Engineer: The target is a type II toxin-antitoxin system PemK/MazF family toxin from Actinomycetota.

Target sequence: MNRGDVYSIILPQNAGHEISGKRFAVILQSDAFLPRSVVIIAPTSQSARPIVLRPQIEIGGDITRVVLDQVRAVSIDRLKDHIGTIEVHEQWAIDDAIRALFGLN

Starting binder: EMTIKEDFKEEFPAAFRFLRNLNKALEEAGVEPFSPEEMKKLKAVFAKKQRKNVRRILREEGYSEEEIEELLKELEEIQKQ

Co-folded model of the target and the binder:
């Protein structure tokens, strides 16, 4: 398990507005802190509005978005199937989105 | 297609959601979270930069000063939440 890995996941229902149910999740946690019993992920969504904090990726030939504004910690037991690993340019897009938030050039 | 104003209104609350959710996730993962003071400073830095971007970009696109100030007021209200 490494940063940028994609897993299938079942996310719990929260108080109304967060992504829940069967999803894909991208591992955001640094490889220096993995493996852990709790991991930091961002869910994906094909219907997410295209904002800076929701960079586009491809999973299994399908276009989707990493919903960084819904970053959360989950138990490793919620990660089901390893789907693959995002491309290097997709990892850079995630890094750039986070960097843009803090005004880093 | 989003308008420039809609882009700002979507990006602003998303940034605050990210900061809040990241800090919660760090704590739950056993990593030292940002202090409340550090979070306040990060939010203030982002809001200041976005206010400058609103003025620059909307002026370039030909929005009136009244329209610009209206958007800045909306963003300030989001910041107070």
């Amino acid at each position: 398990m490494n940063r940028g890995d994609v897993y299938s996941i079942i996310l719990p229902q929260n108080a109304g507005h967060e992504i829940s149910g069967k999803r894909f999740a991208v591992i955001l946690q640094s490889d220096a802190f993995l493996p852990r019993s709790v991991v930091i992920i961002a869910p994906t969504s094909q219907s997410a509005r295209p904002i800076v904090l929701r960079p586009q990726i491809e999973i299994g030939g399908d276009i989707t978005r990493v919903v960084l504004d819904q970053v959360r910690a989950v138990s490793i037991d919620r990660l089901k199937d390893h789907i693959g690993t995002i491309e290097v340019h997709e990892q850079w897009a995630i890094d750039d989105a986070i960097r843009a938030l803090f005004g880093l050039n | 297609e989003m308008t420039i104003k809609e882009d700002f209104k979507e990006e602003f609350p998303a940034a605050f959601r990210f900061l809040r959710n990241l800090n919660k996730a760090l704590e739950e993962a056993g990593v030292e979270p940002f202090s409340p003071e550090e979070m306040k400073k990060l939010k203030a830095v982002f809001a200041k930069k976005q206010r400058k971007n609103v003025r620059r970009i909307l002026r370039e696109e030909g929005y009136s000063e009244e329209e610009i100030e209206e958007l800045l007021k909306e963003l300030e209200e989001i910041q107070k939440q």

All structures and binding effects here are computed, not measured.

Would the V45M+F46V variant bind the target less well than the starting design?

Analyst: No, it is predicted to bind far better, and becomes the running best. In the binder's second helix, V45 has no stable contact, whereas M45 reaches target F102. F46 rests on target L101 alone, while V46 meets both L101 and F102. Together, the longer methionine and smaller valine probably fit this hydrophobic patch better.

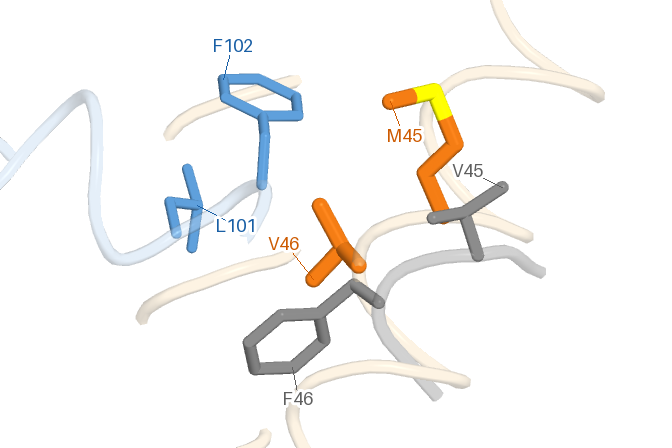
V45M and F46V beside target L101 and F102, with old side chains gray, new ones orange and target residues blue. These views use one predicted model apiece and draw its polar contacts as dashes; some don't hold up in repeat predictions, and the text doesn't count them.

Engineer: Is A14R+N21Y predicted to be the better binder?

Analyst: No, predicted far worse, with no reliable placement on the target. In the running best's first helix, A14 sits against target D69, while N21 hydrogen-bonds to that residue's backbone and contacts target V71. Tyrosine may forfeit the bond, and arginine may be too large despite its complementary charge.

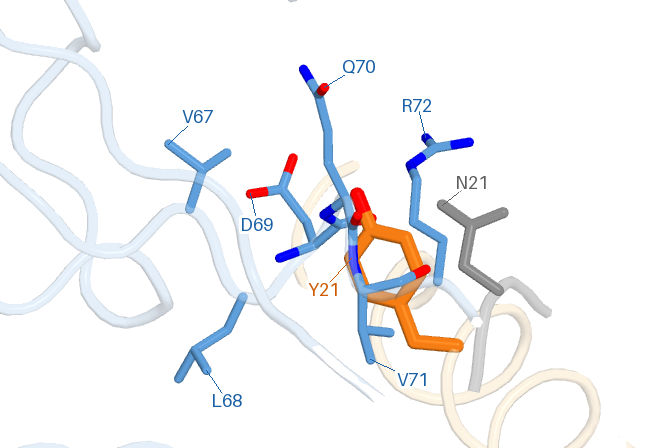
N21Y overlaid on the earlier pose, near target D69, Q70 and V71.

Engineer: What is the expected binding outcome of A14L+V46F?

Analyst: Probably much diminished binding, and the pose becomes uncertain. Leucine may crowd target D69 where alanine fits, and phenylalanine undoes the valine that meets target L101 and F102. Either could be responsible.

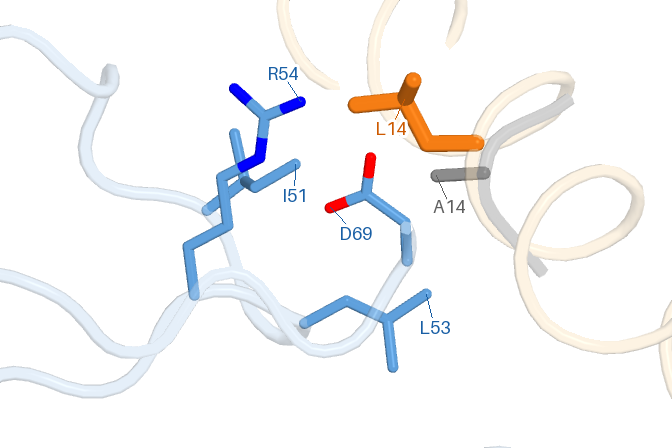
A14L near target I51, L53, R54 and D69.

Engineer: What affinity change is expected for A14R+M45W+K49F?

Analyst: A large predicted decrease, without a dependable pose. Besides enlarging A14 again, this puts rings where binder M45 contacts target F102 and binder K49 contacts target F102 and G103. Even a hydrophobic patch may lack room for so much bulk.

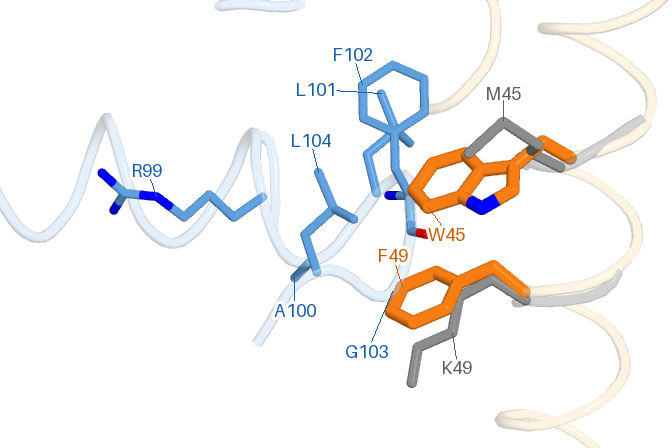
M45W and K49F overlaid on the earlier pose, near target L101, F102 and G103.

Engineer: Does A15R+N21F+L22G leave binding better or worse than the running best?

Analyst: Far worse, by prediction, with no clear docking position. Binder A15 grazes target L53 and L101, an oily setting for arginine. F21 has no side-chain group to replace asparagine's bond to target D69. Glycine removes L22's light touch on target V71 and may loosen the helix.

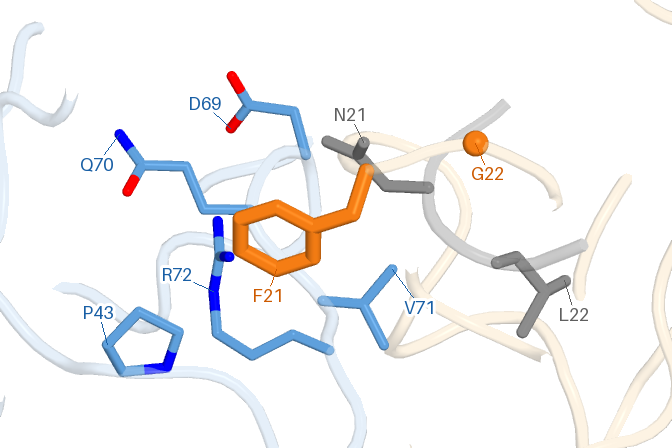
N21F and L22G overlaid on the earlier pose, near target D69, V71 and R72.

Engineer: Would A14W+F18K+N21E+Q50V bind less well than the running best?

Analyst: Yes, far less well in the prediction, which gives no trustworthy pose. Binder F18 nestles among target L53, L68, D69, V71, I98 and L101, a mostly hydrophobic pocket where lysine's charge is probably costly. But W14 also adds bulk and E21 negative charge beside target D69, while V50 replaces a glutamine skimming target L101, so the blame cannot be assigned.

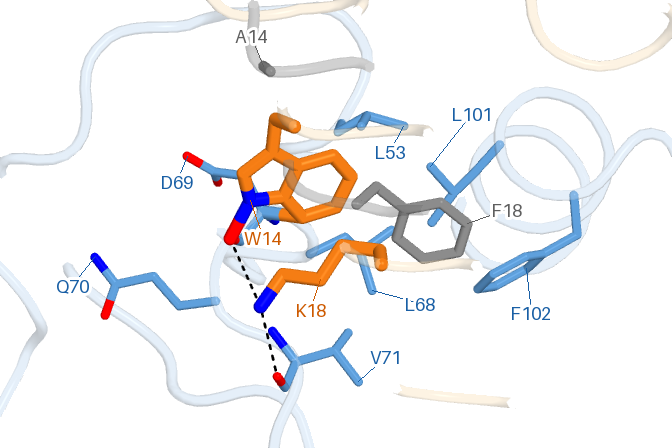
F18K and A14W near target L53, L68, D69, V71 and L101.

Engineer: Is P13D+L42M+K49G predicted to bind better?

Analyst: Yes, predicted better, and it becomes the running best. Binder position 13 stays off the target. M42 touches target F102 more lightly than leucine, and G49 only brushes target L101, F102 and G103. However, binder Q50, K52 and N53 gain hydrogen bonds to the backbone of target L101, G103 and A100, respectively. Removing the lysine may let the second helix settle closer, though binder M2 loses target R49 and binder F18 loses target I98.

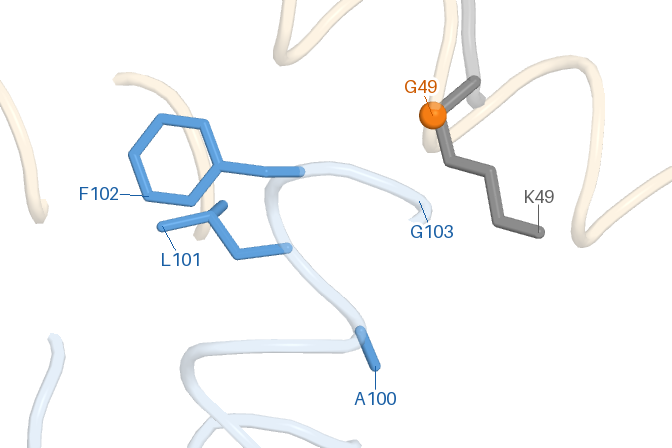
K49G beside target A100, L101, F102 and G103.

Engineer: What binding outcome is expected from N21Y+A25Q+L26F?

Analyst: Probably much weaker binding, with the placement unresolved. Binder N21 again loses its amide. A25 fits against target I40, R72 and A73, and L26 grazes target I40, so larger side chains could push the first helix away.

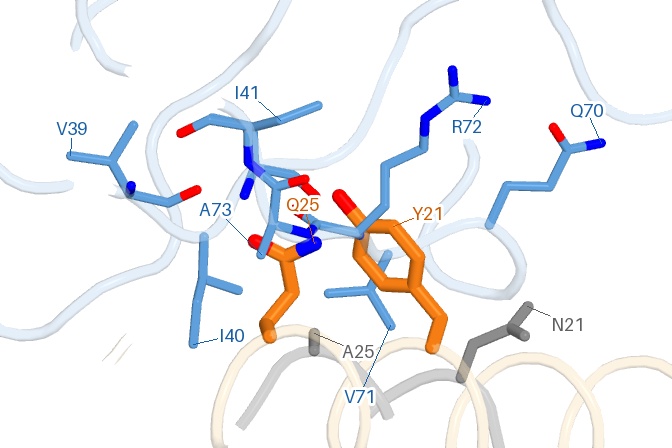
N21Y and A25Q overlaid on the earlier pose, near target I40, V71, R72 and A73.

Engineer: What is the expected affinity change for F18E+N53D?

Analyst: A steep computed decrease, and no convincing pose. E18 would put a carboxylate in the hydrophobic pocket, beside acidic target D69. Binder N53 bonds to the backbone of target A100, and aspartate's side chain cannot donate such a bond. Both plausibly hurt.

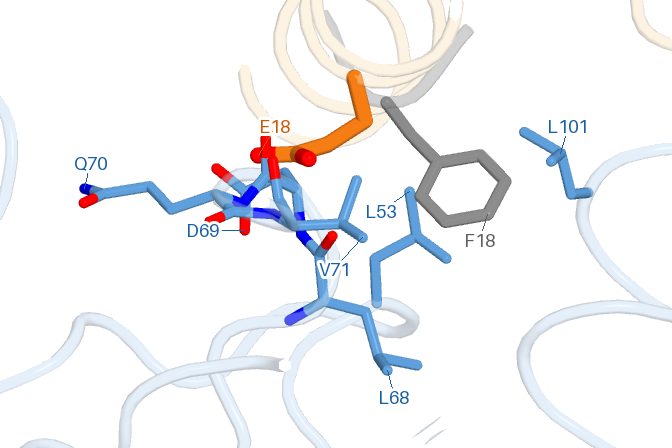
F18E overlaid on the earlier pose, near target L53, L68, D69, V71 and L101.

Engineer: Tell me whether E6Q+E28R+K52I binds better or worse than the running best.

Analyst: Much worse, as modelled, and it finds no settled position. Binder E6 loses its negative charge near target R49. E28, which skims target V38 and A73, turns positive near target R72. Isoleucine replaces K52, which bonds to the backbone of target G103. Poorer polar pairing is a possible cause.

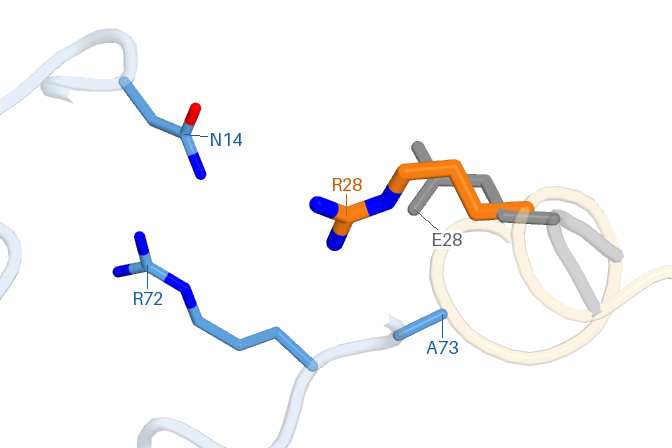
E28R overlaid on the earlier pose, near target N14, R72 and A73.

Engineer: Would L26E+Q50I bind less well than the running best?

Analyst: Yes, it is predicted to bind far less well. Binder Q50's hydrogen bond to the backbone of target L101 disappears, and I50 makes no lasting contact. E26 still grazes target I40, but brings charge to a hydrophobic neighbor. These changes apparently outweigh new packing of binder F18 on target I98 and binder L22 on target V71.

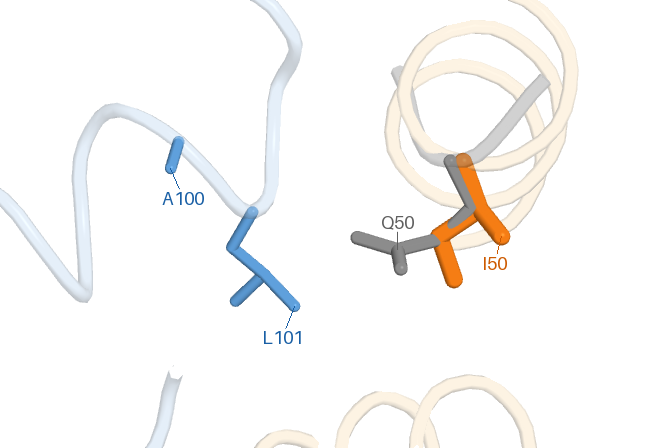
Q50I beside target A100 and L101.

Engineer: Is F8M+A15G+V31I+N53M predicted to be the better binder?

Analyst: Yes, predicted better, so it is the new running best. Binder M53 trades a hydrogen bond to target A100 for packing on A100 and V52, nonpolar residues that suit methionine. In the binder's loop, I31 now brushes target Q29, R36 and I40. G15, like alanine, skims target L53 and L101, and position 8 remains out of contact.

Binder E10 gains packing on target I51 and a salt bridge to target R54, though it nears like-charged D69. Binder Q50 and K52 lose their bonds to target L101 and G103. No single substitution can be credited.

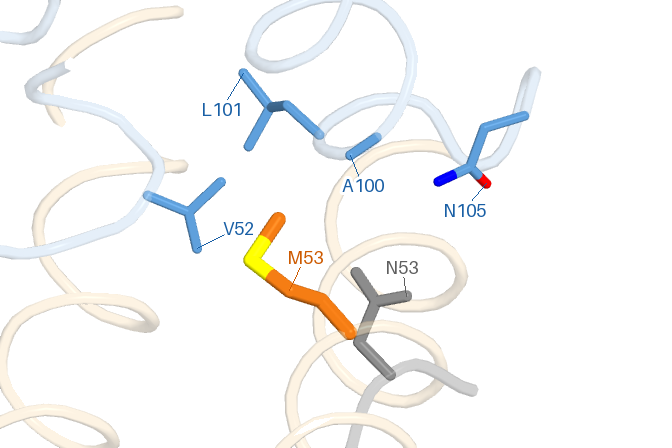
N53M near target V52, A100, L101 and N105.

Engineer: What is the expected binding outcome of M45A+V46F?

Analyst: Probably sharply diminished binding. Binder A45 falls short of target F102, and F46 contacts only target L101. Binder F18, Q50 and M53 also lose packing on target L53, L101 and V52, respectively, although binder A29 gains a backbone hydrogen bond to target R36. This reinforces the value of pairing M45 with V46.

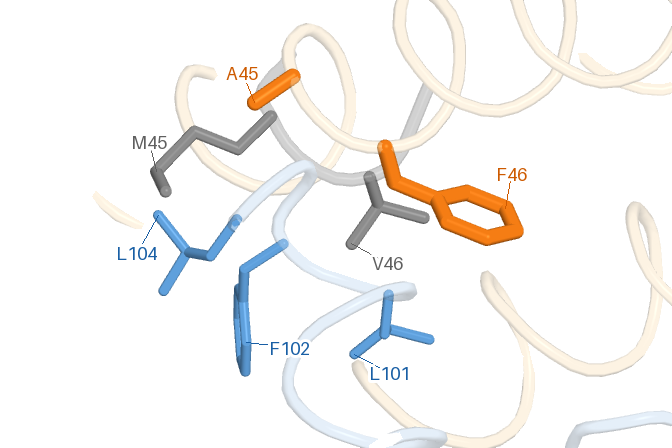
V46F and M45A near target L101, F102 and L104.

Engineer: What affinity change is expected for M2L+R20L+I57A?

Analyst: A predicted decrease. Binder positions 2 and 20 have no persistent target contact before or after, and A57 loses isoleucine's faint touch on target V52. That small loss does not clearly explain the result.

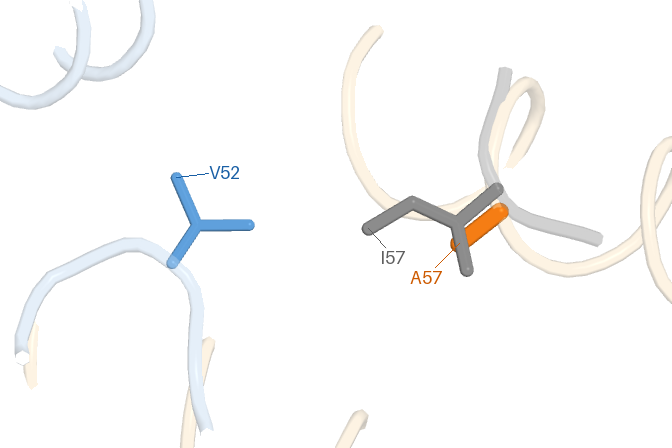
I57A beside target V52.

Engineer: Does E6D+G15N+A25K+E28M leave binding better or worse?

Analyst: Far worse by computation, with no credible pose. Shortening binder E6 may strain its salt bridge to target R49. N15 puts a polar group by target L53 and L101, and K25 brings bulk and positive charge toward target I40 and R72. M28 removes a charge near target A73. Their effects cannot be separated.

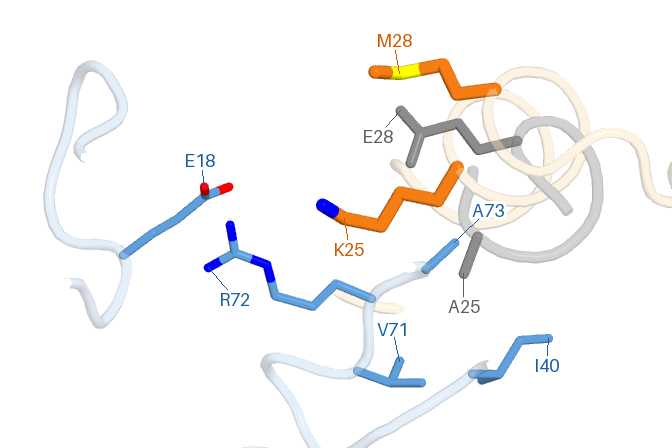
A25K and E28M overlaid on the earlier pose, near target I40, R72 and A73.

Engineer: Would G15E+L22F bind less well than the running best?

Analyst: Yes, far less well is the prediction. Binder E15 now presses on target L53 and L101, placing charge against hydrocarbon, while F22 contacts target V71 just as leucine does. Binder E10 loses target I51, E11 its bond to the backbone of target L53, and F18 its packing on target F102. The added bulk may displace the first helix.

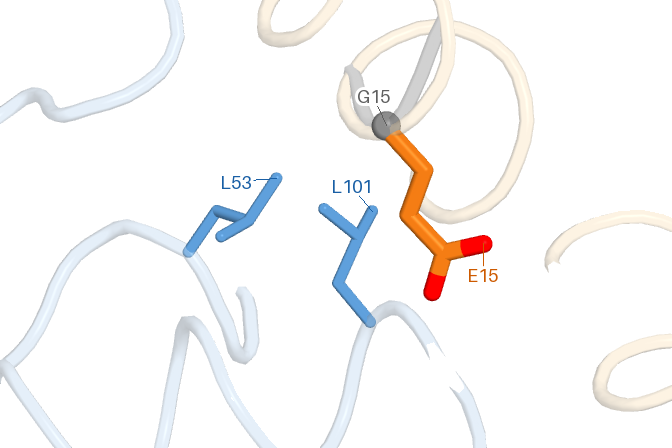
G15E beside target L53 and L101.

Engineer: Which design is best overall, and what does this target want?

Analyst: The best carries V45M+F46V, P13D+L42M+K49G and F8M+A15G+V31I+N53M. It is predicted to bind far better than the start, with a confidently modelled interface.

Final binder: EMTIKEDMKEEFDAGFRFLRNLNKALEEAGIEPFSPEEMKKMKAMVAKGQRKMVRRILREEGYSEEEIEELLKELEEIQKQ

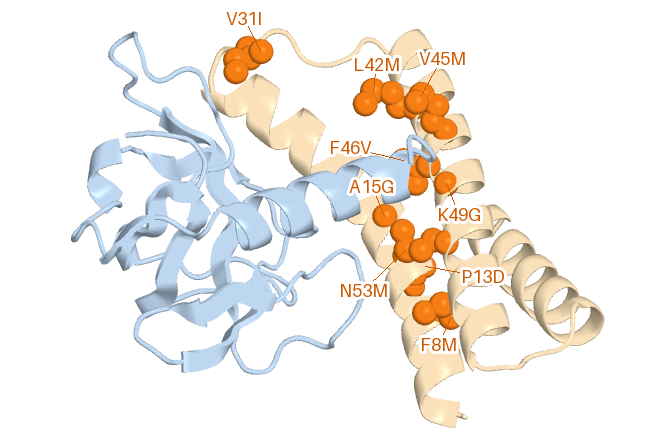
The final complex, with the target pale blue, the binder pale orange and side chains that differ from the start as orange spheres.

The predictions favor a hydrophobic center. Binder F18 occupies the pocket around target L53, L68, V71 and L101, and binder L22 contacts V71. Binder L19, M42, M45 and V46 cover target F102, and binder M53 meets target V52 and A100.

Around this, they favor matched polar groups. Binder E6, D7 and E10 pair with target R49 or R54, and binder R17 and N21 with target D69. Binder E11 bonds to the backbone of target V52 and L53, and binder K52 to target N105.

They also favor small residues at binder positions 14, 15, 25 and 49. They disfavor charge at 18, phenylalanine at 46, and replacing N21 or Q50, though each of these lessons is inferred from substitutions made in combination.